The target is a type II toxin-antitoxin system toxin of the RelE/ParE family.

Target sequence: MPKFKVKIDSDALQDIQEATDWYNKQLAGLGSRFQKQVKQQINSLKANAETYSTRYNDVHCMIIKRFPFLVHFTIENSTSTVKVFAVIHTSRNPVIWEEKMRKA

Starting antibody Fv, with VH and VL each numbered sequentially: VH: QVQLVQSGAEVKKPGSSVKVSCKASGGIFYRYPYSWVRQAPGQGLEYLGWILLLYGATKYNEKFKGRVTITADKSTSTAYMELSSLRSEDTAVYYCARTRHGFFGIYPFEYWGQGTMVTVSS VL: DVVMTQSPLSLPVTLGQPASISCRSSQSLLFGGGENGLYWFQQRPGQSPRRLIYKASNRDSGVPDRFSGSGSGTDFTLKISRVEAEDVGVYYCMQGLKYPYTFGQGTKLEIK

The predicted pose of the binder on its target:
């Protein structure tokens, strides 16, 4: 059934951990719920990675249900591998972040 | 292991241009912002701007309006900074630096290149 | 532009003694979640800058625990609890909240 092997880059793991820690500080257990949701959806890419169209160059994006995050990944068809390289808050990409900081 | 390797020292005449390269390794090149910072001899640090290919974005310090151009080449994992209309006060070491985009937004200048001395003299 | 002002600009210190560097911004660097867009860099003689502290108080990986950052809003401090010979160099604060990013003038730390 699985079409792809999924690998998560170390920086993407750090992205997940930082968000997890932050959510747990806001409400105990919330970070654990975030991490569980992210892990489930990343694991689903084993079967459904190709259903996500590219947004820029060869990068695909998957929005995380109930949390405002985008998982960024590439598909290497020659090795049947999905590489998750970033998990970024939808409001905190560098362009949006810089504009928000200027106005605040 | 993250490494930023810059091109060699340059000696330039006033009015000319210089283009400094910064080859990156250790990660997916287009995921990270690459910034340029300079340091005149015996002086502090001055920010020039950044590029991020993931979003097709550049930003420049307005102090250098029209004189600085920052580009990048995904195929060679190399960022470039070109400074035109050079003046003697542009004599400096030019650094590239990689910035991390994480949960709290941008974490500037986590990794630095070795620097490139640009000397502008007549 | 946000002006970053460091003091002192020259800091002679006896080995093993504490050192403290002040950084003041012309605008608040506080942003959402109680974070501050303030960064500290160390530049040893003849070397590239190295980030020590991000978001005012977080040590980067591999930075000794004798370094600590504190402060919020407009006033920030870098402390070295026990200065070692390898700590010689110039220390810069930088704001990374409002474009363009700007640096303090630098504080030259020397051993007496």
């Amino acid at each position: 059934m699985p079409k792809f092997k999924v690998k998560i880059d170390s920086d993407a793991l750090q992205d997940i951990q930082e968000a997890t820690d932050w959510y747990n500080k806001q409400l105990a257990g919330l970070g654990s719920r975030f991490q569980k949701q992210v892990k489930q959806q990343i694991n689903s890419l084993k079967a459904n990675a190709e259903t996500y169209s590219t947004r820029y160059n060869d990068v695909h994006c998957m929005i995380i249900k109930r949390f405002p995050f985008l998982v960024h990944f590439t598909i290497e068809n020659s090795t049947s591998t999905v590489k998750v390289f970033a998990v970024i808050h939808t409001s905190r990409n560098p362009v949006i972040w810089e504009e928000k900081m200027r106005k605040a | 292991q993250v490494q930023l390797v810059q091109s060699g020292a340059e000696v330039k005449k006033p009015g000319s241009s210089v283009k400094v390269s910064c080859k990156a390794s250790g990660g997916i090149f287009y995921r990270y912002p690459y910034s340029w910072v300079r340091q005149a001899p015996g002086q502090g640090l001055e920010y020039l701007g950044w590029i991020l290919l993931l979003y097709g974005a550049t930003k420049y310090n307005e102090k250098f309006k029209g004189r600085v151009t920052i580009t990048a080449d995904k195929s060679t994992s190399t960022a470039y900074m070109e400074l035109s209309s050079l003046r003697s006060e542009d004599t400096a070491v030019y650094y590239c630096a990689r910035t991390r985009h994480g949960f709290f937004g941008i974490y500037p200048f986590e990794y630095w290149g070795q620097g490139t001395m640009v000397t502008v003299s007549s | 532009d946000v002006v970053m002002t460091q003091s002192p600009l020259s800091l002679p210190v006896t080995l093993g003694q504490p050192a403290s560097i002040s950084c003041r911004s012309s605008q608040s660097l506080l942003f959402g979640g109680g974070e501050n867009g303030l960064y500290w860099f160390q530049q040893r003689p003849g070397q590239s800058p190295r980030r020590l502290i991000y978001k005012a108080s977080n040590r980067d990986s591999g930075v000794p625990d004798r370094f600590s950052g504190s402060g919020s809003g407009t006033d920030f401090t870098l402390k070295i609890s026990r200065v070692e010979a390898e700590d010689v160099g110039v220390y810069y604060c930088m704001q990374g909240l409002k474009y363009p990013y700007t640096f303090g003038q630098g504080t030259k730390l020397e051993i007496k």

Every verdict on binding comes from a predicted interface score, and the structures too are computed rather than measured.

What does VH L54T do, given that the leucine rests against target V59 and F85? It is predicted to impair binding, so the starting design remains the incumbent. No reliable pose emerges for this candidate, but threonine is shorter and more polar, and probably covers that hydrophobic patch less well.

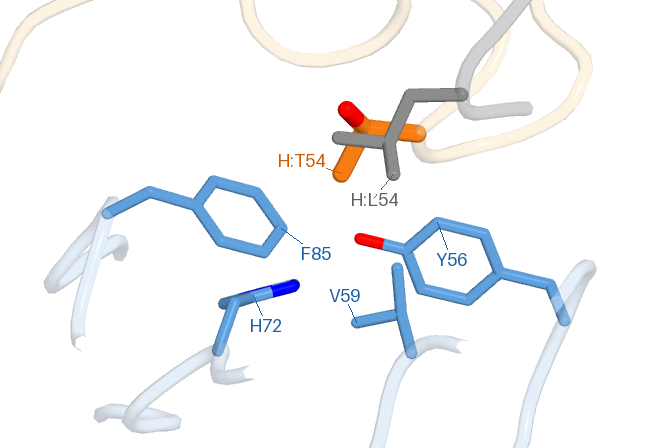
VH L54T beside target Y56, V59, H72 and F85, with the old side chain in gray, the new one in orange and target residues in blue. These views use one predicted model apiece and draw its polar contacts as dashes; a bond that most other predictions lack is treated as absent in the text.

How does VH I28E/K59Y fare, replacing an isoleucine that lies against target K83 and F85 and a lysine near the like charge of target R102? It is far inferior by the score and cannot be placed with confidence. A carboxylate beside target F85 may cost more than any relief from charge repulsion, though the two mutations are not tested separately.

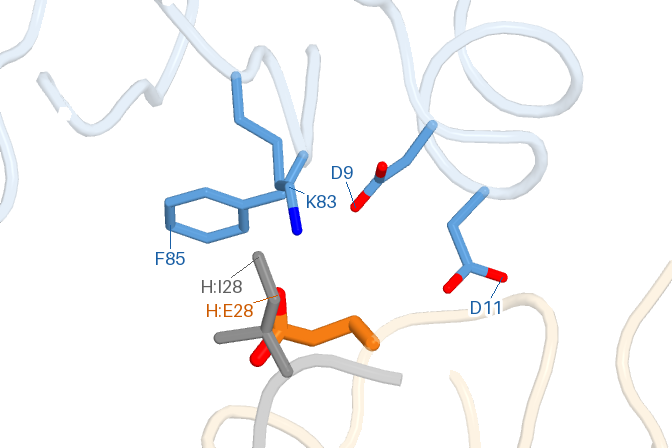
VH I28E with target D9, D11, K83 and F85.

VH R100 forms salt bridges with target D15 and E18 and touches Q14, so what follows from R100A? The mutation is predicted to impair binding. The new pose is uncertain, but alanine cannot pair with either acid, which is the likely cost.

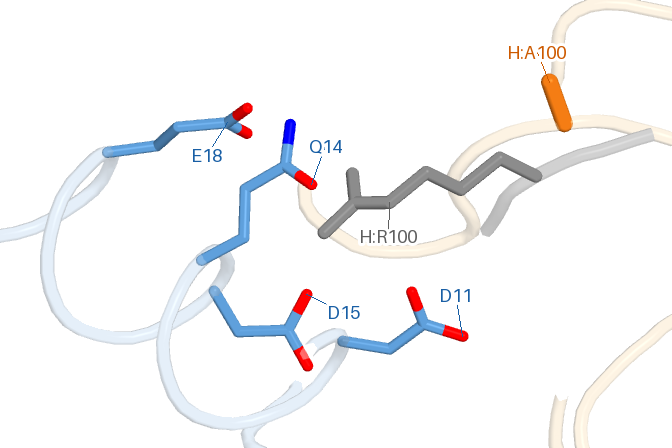
VH R100A among target D11, Q14, D15 and E18.

What about VH Y55N/R100S, which changes the same arginine along with a tyrosine lying against target Y56, N93 and P94? This candidate is far inferior by the score, with no dependable pose. Two small polar residues probably replace neither the charge nor the aromatic surface, though the loss cannot be divided between them.

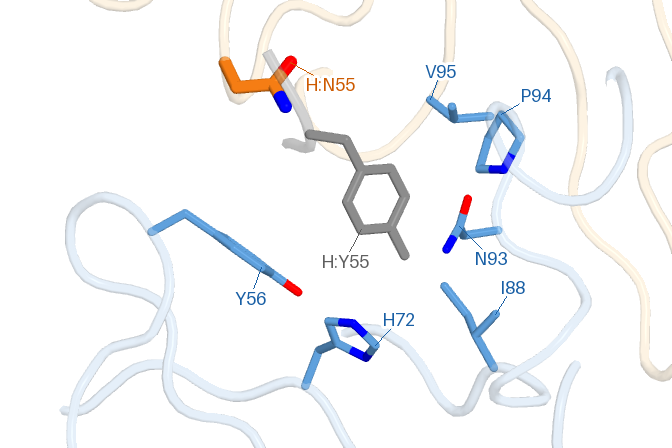
VH Y55N, laid onto the earlier design's pose, with target Y56, H72, I88, N93, P94 and V95.

VH G105 only grazes target R92 and W97; what happens when G105L gives it a side chain? Predicted binding is about the same, and the incumbent stays. The leucine merely brushes target E18. Elsewhere contacts are traded: VH R100 gains a salt bridge to target D11, for instance, while VH H101 loses target I88 and N93. These changes may roughly cancel.

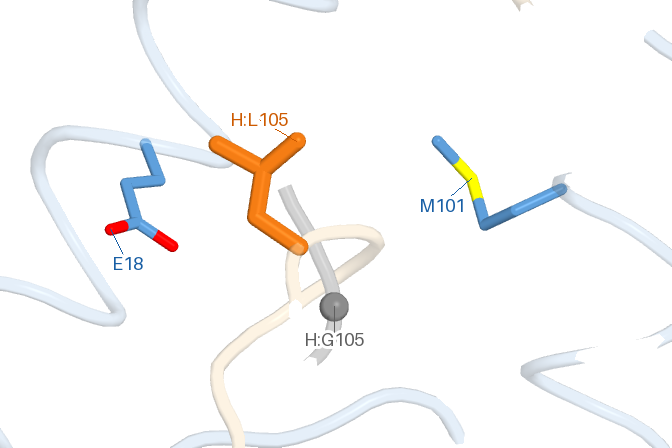
VH G105L near target E18 and M101, with the old binder laid onto the new pose.

And VH G105S/VL L97I, which alters that glycine together with a leucine touching target M101? The candidate is level with the incumbent by the score and is not kept. The pose shifts, leaving the serine in faint contact with target E18 and the isoleucine with target R102. Both positions seem to lie at a tolerant edge of the interface.

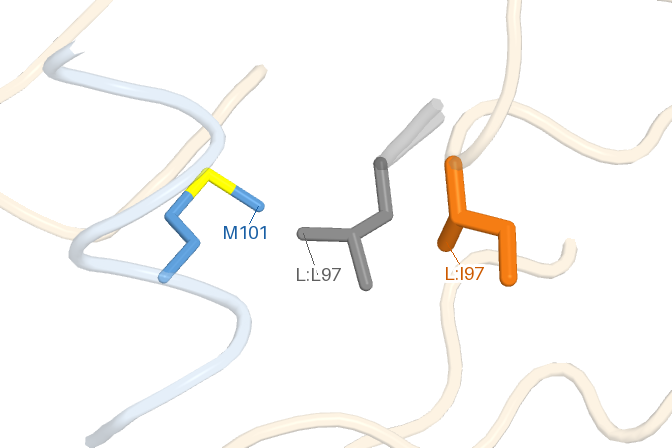
VL L97I beside target M101.

What comes of VH G102E, at a glycine that lightly touches target D15 and E18? It is predicted to impair binding. There is no trustworthy pose to inspect, but a glutamate next to two acids would probably be repelled, and the loop may also need glycine's flexibility.

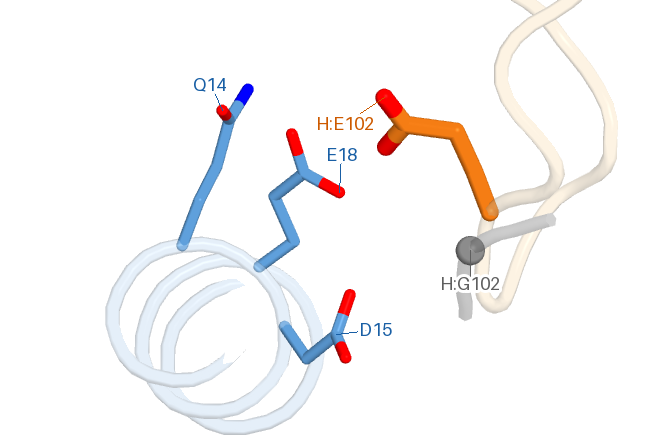
VH G102E with target Q14, D15 and E18.

VH R31 makes a salt bridge with target D15, hydrogen-bonds to the backbone of target F85, and lies along F85 and A86. How does R31T compare? It is far inferior by the score, and its pose is unresolved. Threonine has neither the charge nor the reach of arginine, so it plausibly gives up several interactions at once.

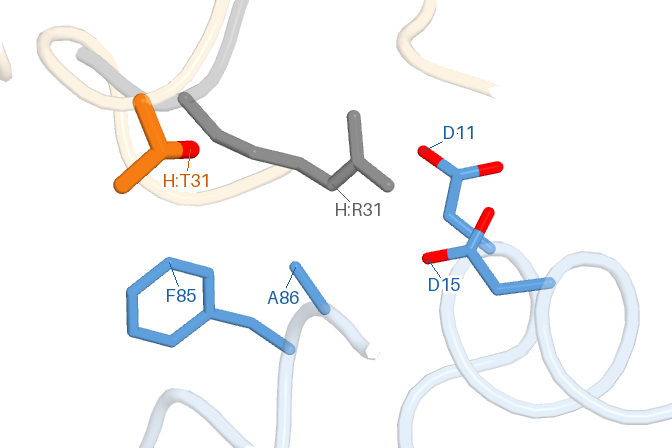
VH R31T with target D11, D15, F85 and A86.

VH Y30 touches target V59 and F85, while VH H101 meets target I88, N93 and P94 and hydrogen-bonds to the backbone of R92. What does VH Y30I/H101F do? It is predicted to improve binding and becomes the incumbent.

The isoleucine keeps target F85, and the phenylalanine keeps target I88 and P94 without the hydrogen bond. VH W50 also picks up target V95, and framework residue VH K74 bonds to the backbone of target N57. A nonpolar ring may suit the isoleucine and proline surface better than histidine does, but neither mutation can be credited alone.

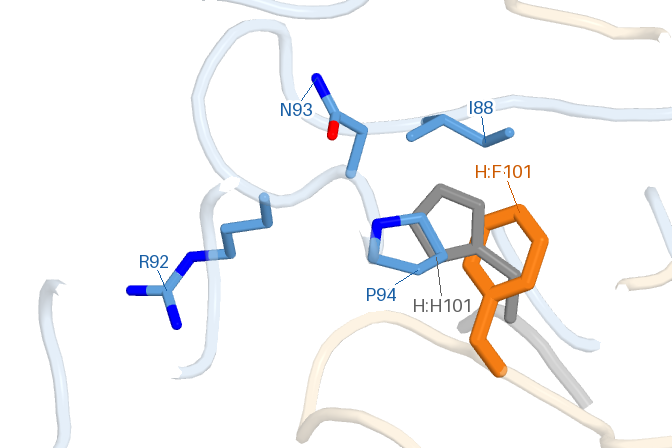
VH H101F with target I88, R92, N93 and P94.

What is the effect of VH G56E, where the glycine just reaches target Y56? The candidate is superior by the score, and the mutation is carried forward. Glutamate now lies against that tyrosine, while VH F103 gains a backbone hydrogen bond to target R92, and VL L97 takes over from VL F31 in touching target M101. No salt bridge appears, so added packing or a small adjustment of the loops is a likelier reason than charge pairing.

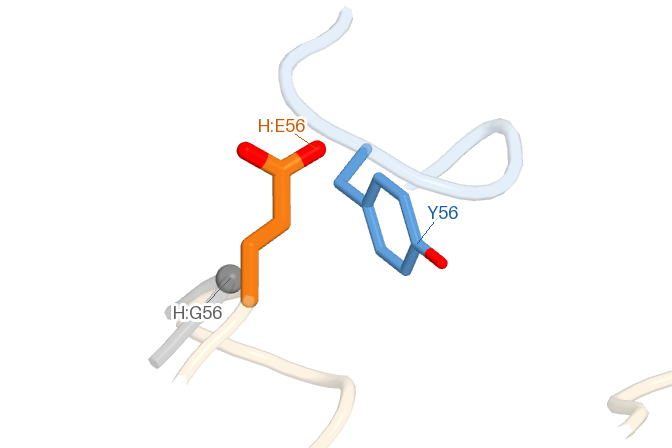
VH G56E beside target Y56.

VH P33 has no consistent contact with the target, so how does P33F fare? It is predicted to improve binding and joins the incumbent. The phenylalanine settles against target P94, although VH I106 loses that contact and VL F31 loses target W97. Aromatic rings often stack well on proline, which may explain why the exchange pays.

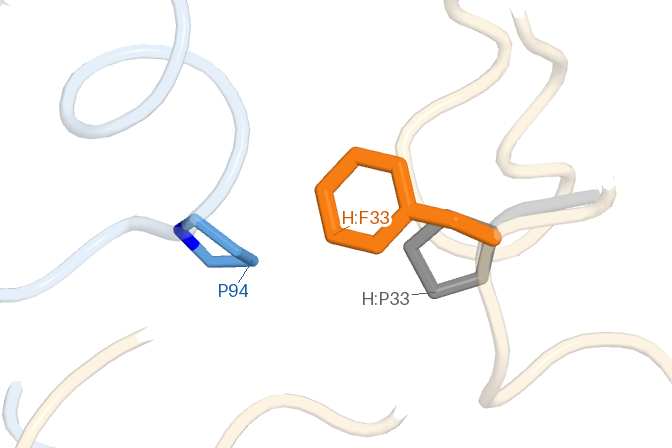
VH P33F beside target P94.

What about VH R98Y, at an arginine that only skims target D11? It is inferior by the score. The tyrosine finds no lasting partner on the target, and although VH I106 regains target P94, VH R100 loses its salt bridge to target E18. VH R98 may act indirectly, by supporting the loop or adding positive charge near the acidic helix.

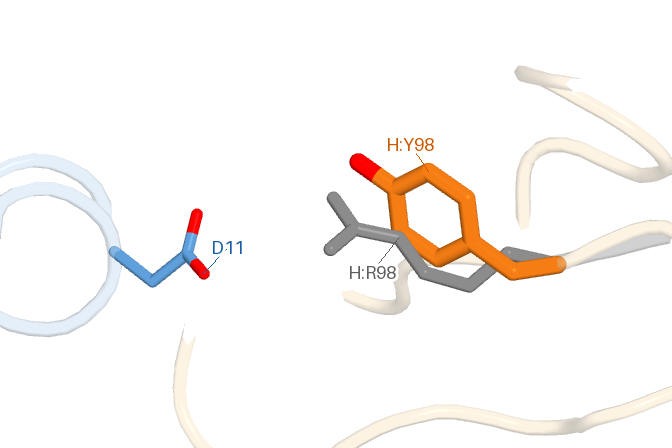
VH R98Y near target D11.

In the incumbent, VH E56 now only brushes target Y56, and VL G32 makes no regular contact. What does VH E56G/VL G32S change? Predicted binding is essentially unchanged, so the incumbent keeps its glutamate. The restored glycine still grazes target Y56, and the serine has no steady partner. The glutamate may matter less once VH F33 is present, though the accompanying VL mutation leaves that open.

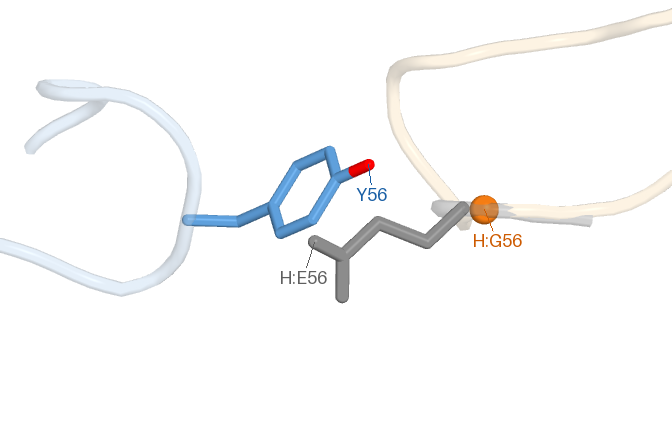
VH E56G next to target Y56.

How does VH F101L/VL Y99P do, when the phenylalanine covers target I88 and P94 and the tyrosine leans on target R102? It is predicted to impair binding. Leucine holds target I88 but not P94, proline touches target E98 and R102, and VH F103 loses its packing against target R92. Reduced cover of target P94 is a plausible cause, but the proline could also disturb its own loop.

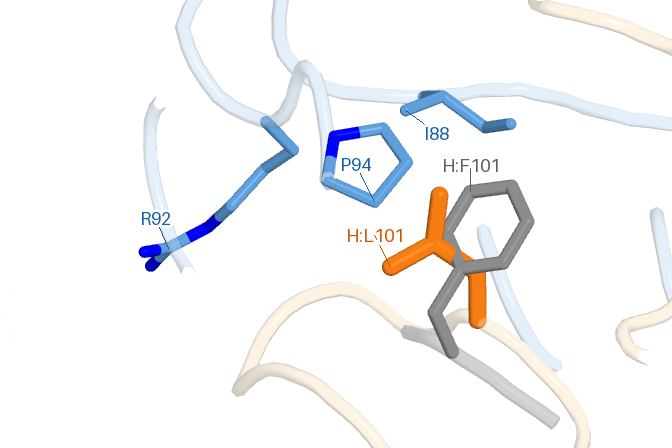
VH F101L with target I88, R92 and P94.

VH R100 now lies against target D11 and pairs with target E18, so what does R100L do? The candidate is far inferior by the score. Leucine preserves the contact with target D11 but loses the salt bridge. Together with the alanine and serine candidates, this suggests that the position needs positive charge, and that bulk is no substitute.

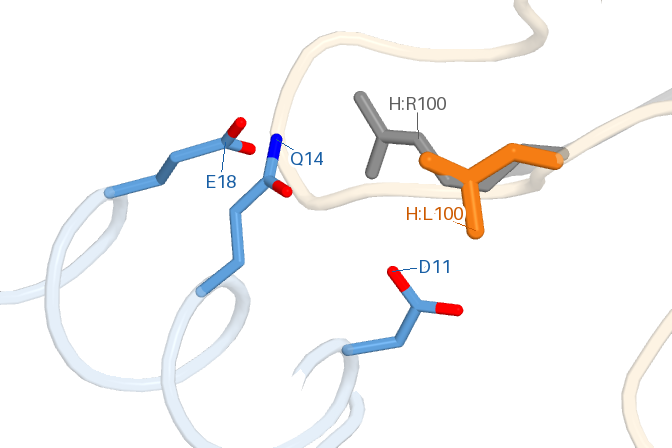
VH R100L with target D11, Q14 and E18.

The best design overall carries VH Y30I/P33F/G56E/H101F, with VL unchanged. It is far superior to the start by the score, and its interface is predicted with moderate confidence.

Final sequence: VH: QVQLVQSGAEVKKPGSSVKVSCKASGGIFIRYFYSWVRQAPGQGLEYLGWILLLYEATKYNEKFKGRVTITADKSTSTAYMELSSLRSEDTAVYYCARTRFGFFGIYPFEYWGQGTMVTVSS VL: DVVMTQSPLSLPVTLGQPASISCRSSQSLLFGGGENGLYWFQQRPGQSPRRLIYKASNRDSGVPDRFSGSGSGTDFTLKISRVEAEDVGVYYCMQGLKYPYTFGQGTKLEIK

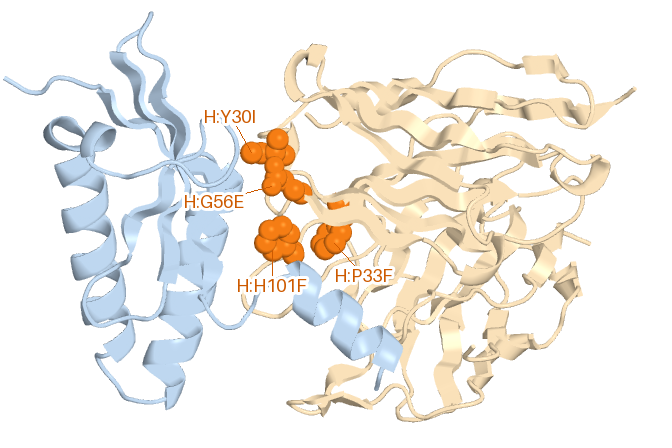
The whole final complex, with the target in pale blue, the binder in pale orange and the side chains that differ from the start as orange spheres.

The predictions favor a binder that meets this target mainly through VH and brings positive charge to its acidic helix. That means arginines at VH 31 and 100, paired with target D15 and E18, and the arginine at VH 98 left in place despite its slight contact.

They also favor nonpolar cover for two patches. Around target F85, the aliphatic VH I28, I30 and L54 provide it. Around target I88 and P94, it comes largely from the aromatic VH F33, Y55 and F101, of which only F33 is tested alone. VH F103 and F104 cover target W22 in the model, but are never varied.

VH 105 and VL 97 appear tolerant, and the benefit of glutamate at VH 56 may depend on its surroundings. The changes to avoid, by these predictions, are neutral replacements for the three arginines, an acid at VH 102 beside target D15 and E18, and small polar or acidic side chains in place of those covering the hydrophobic patches.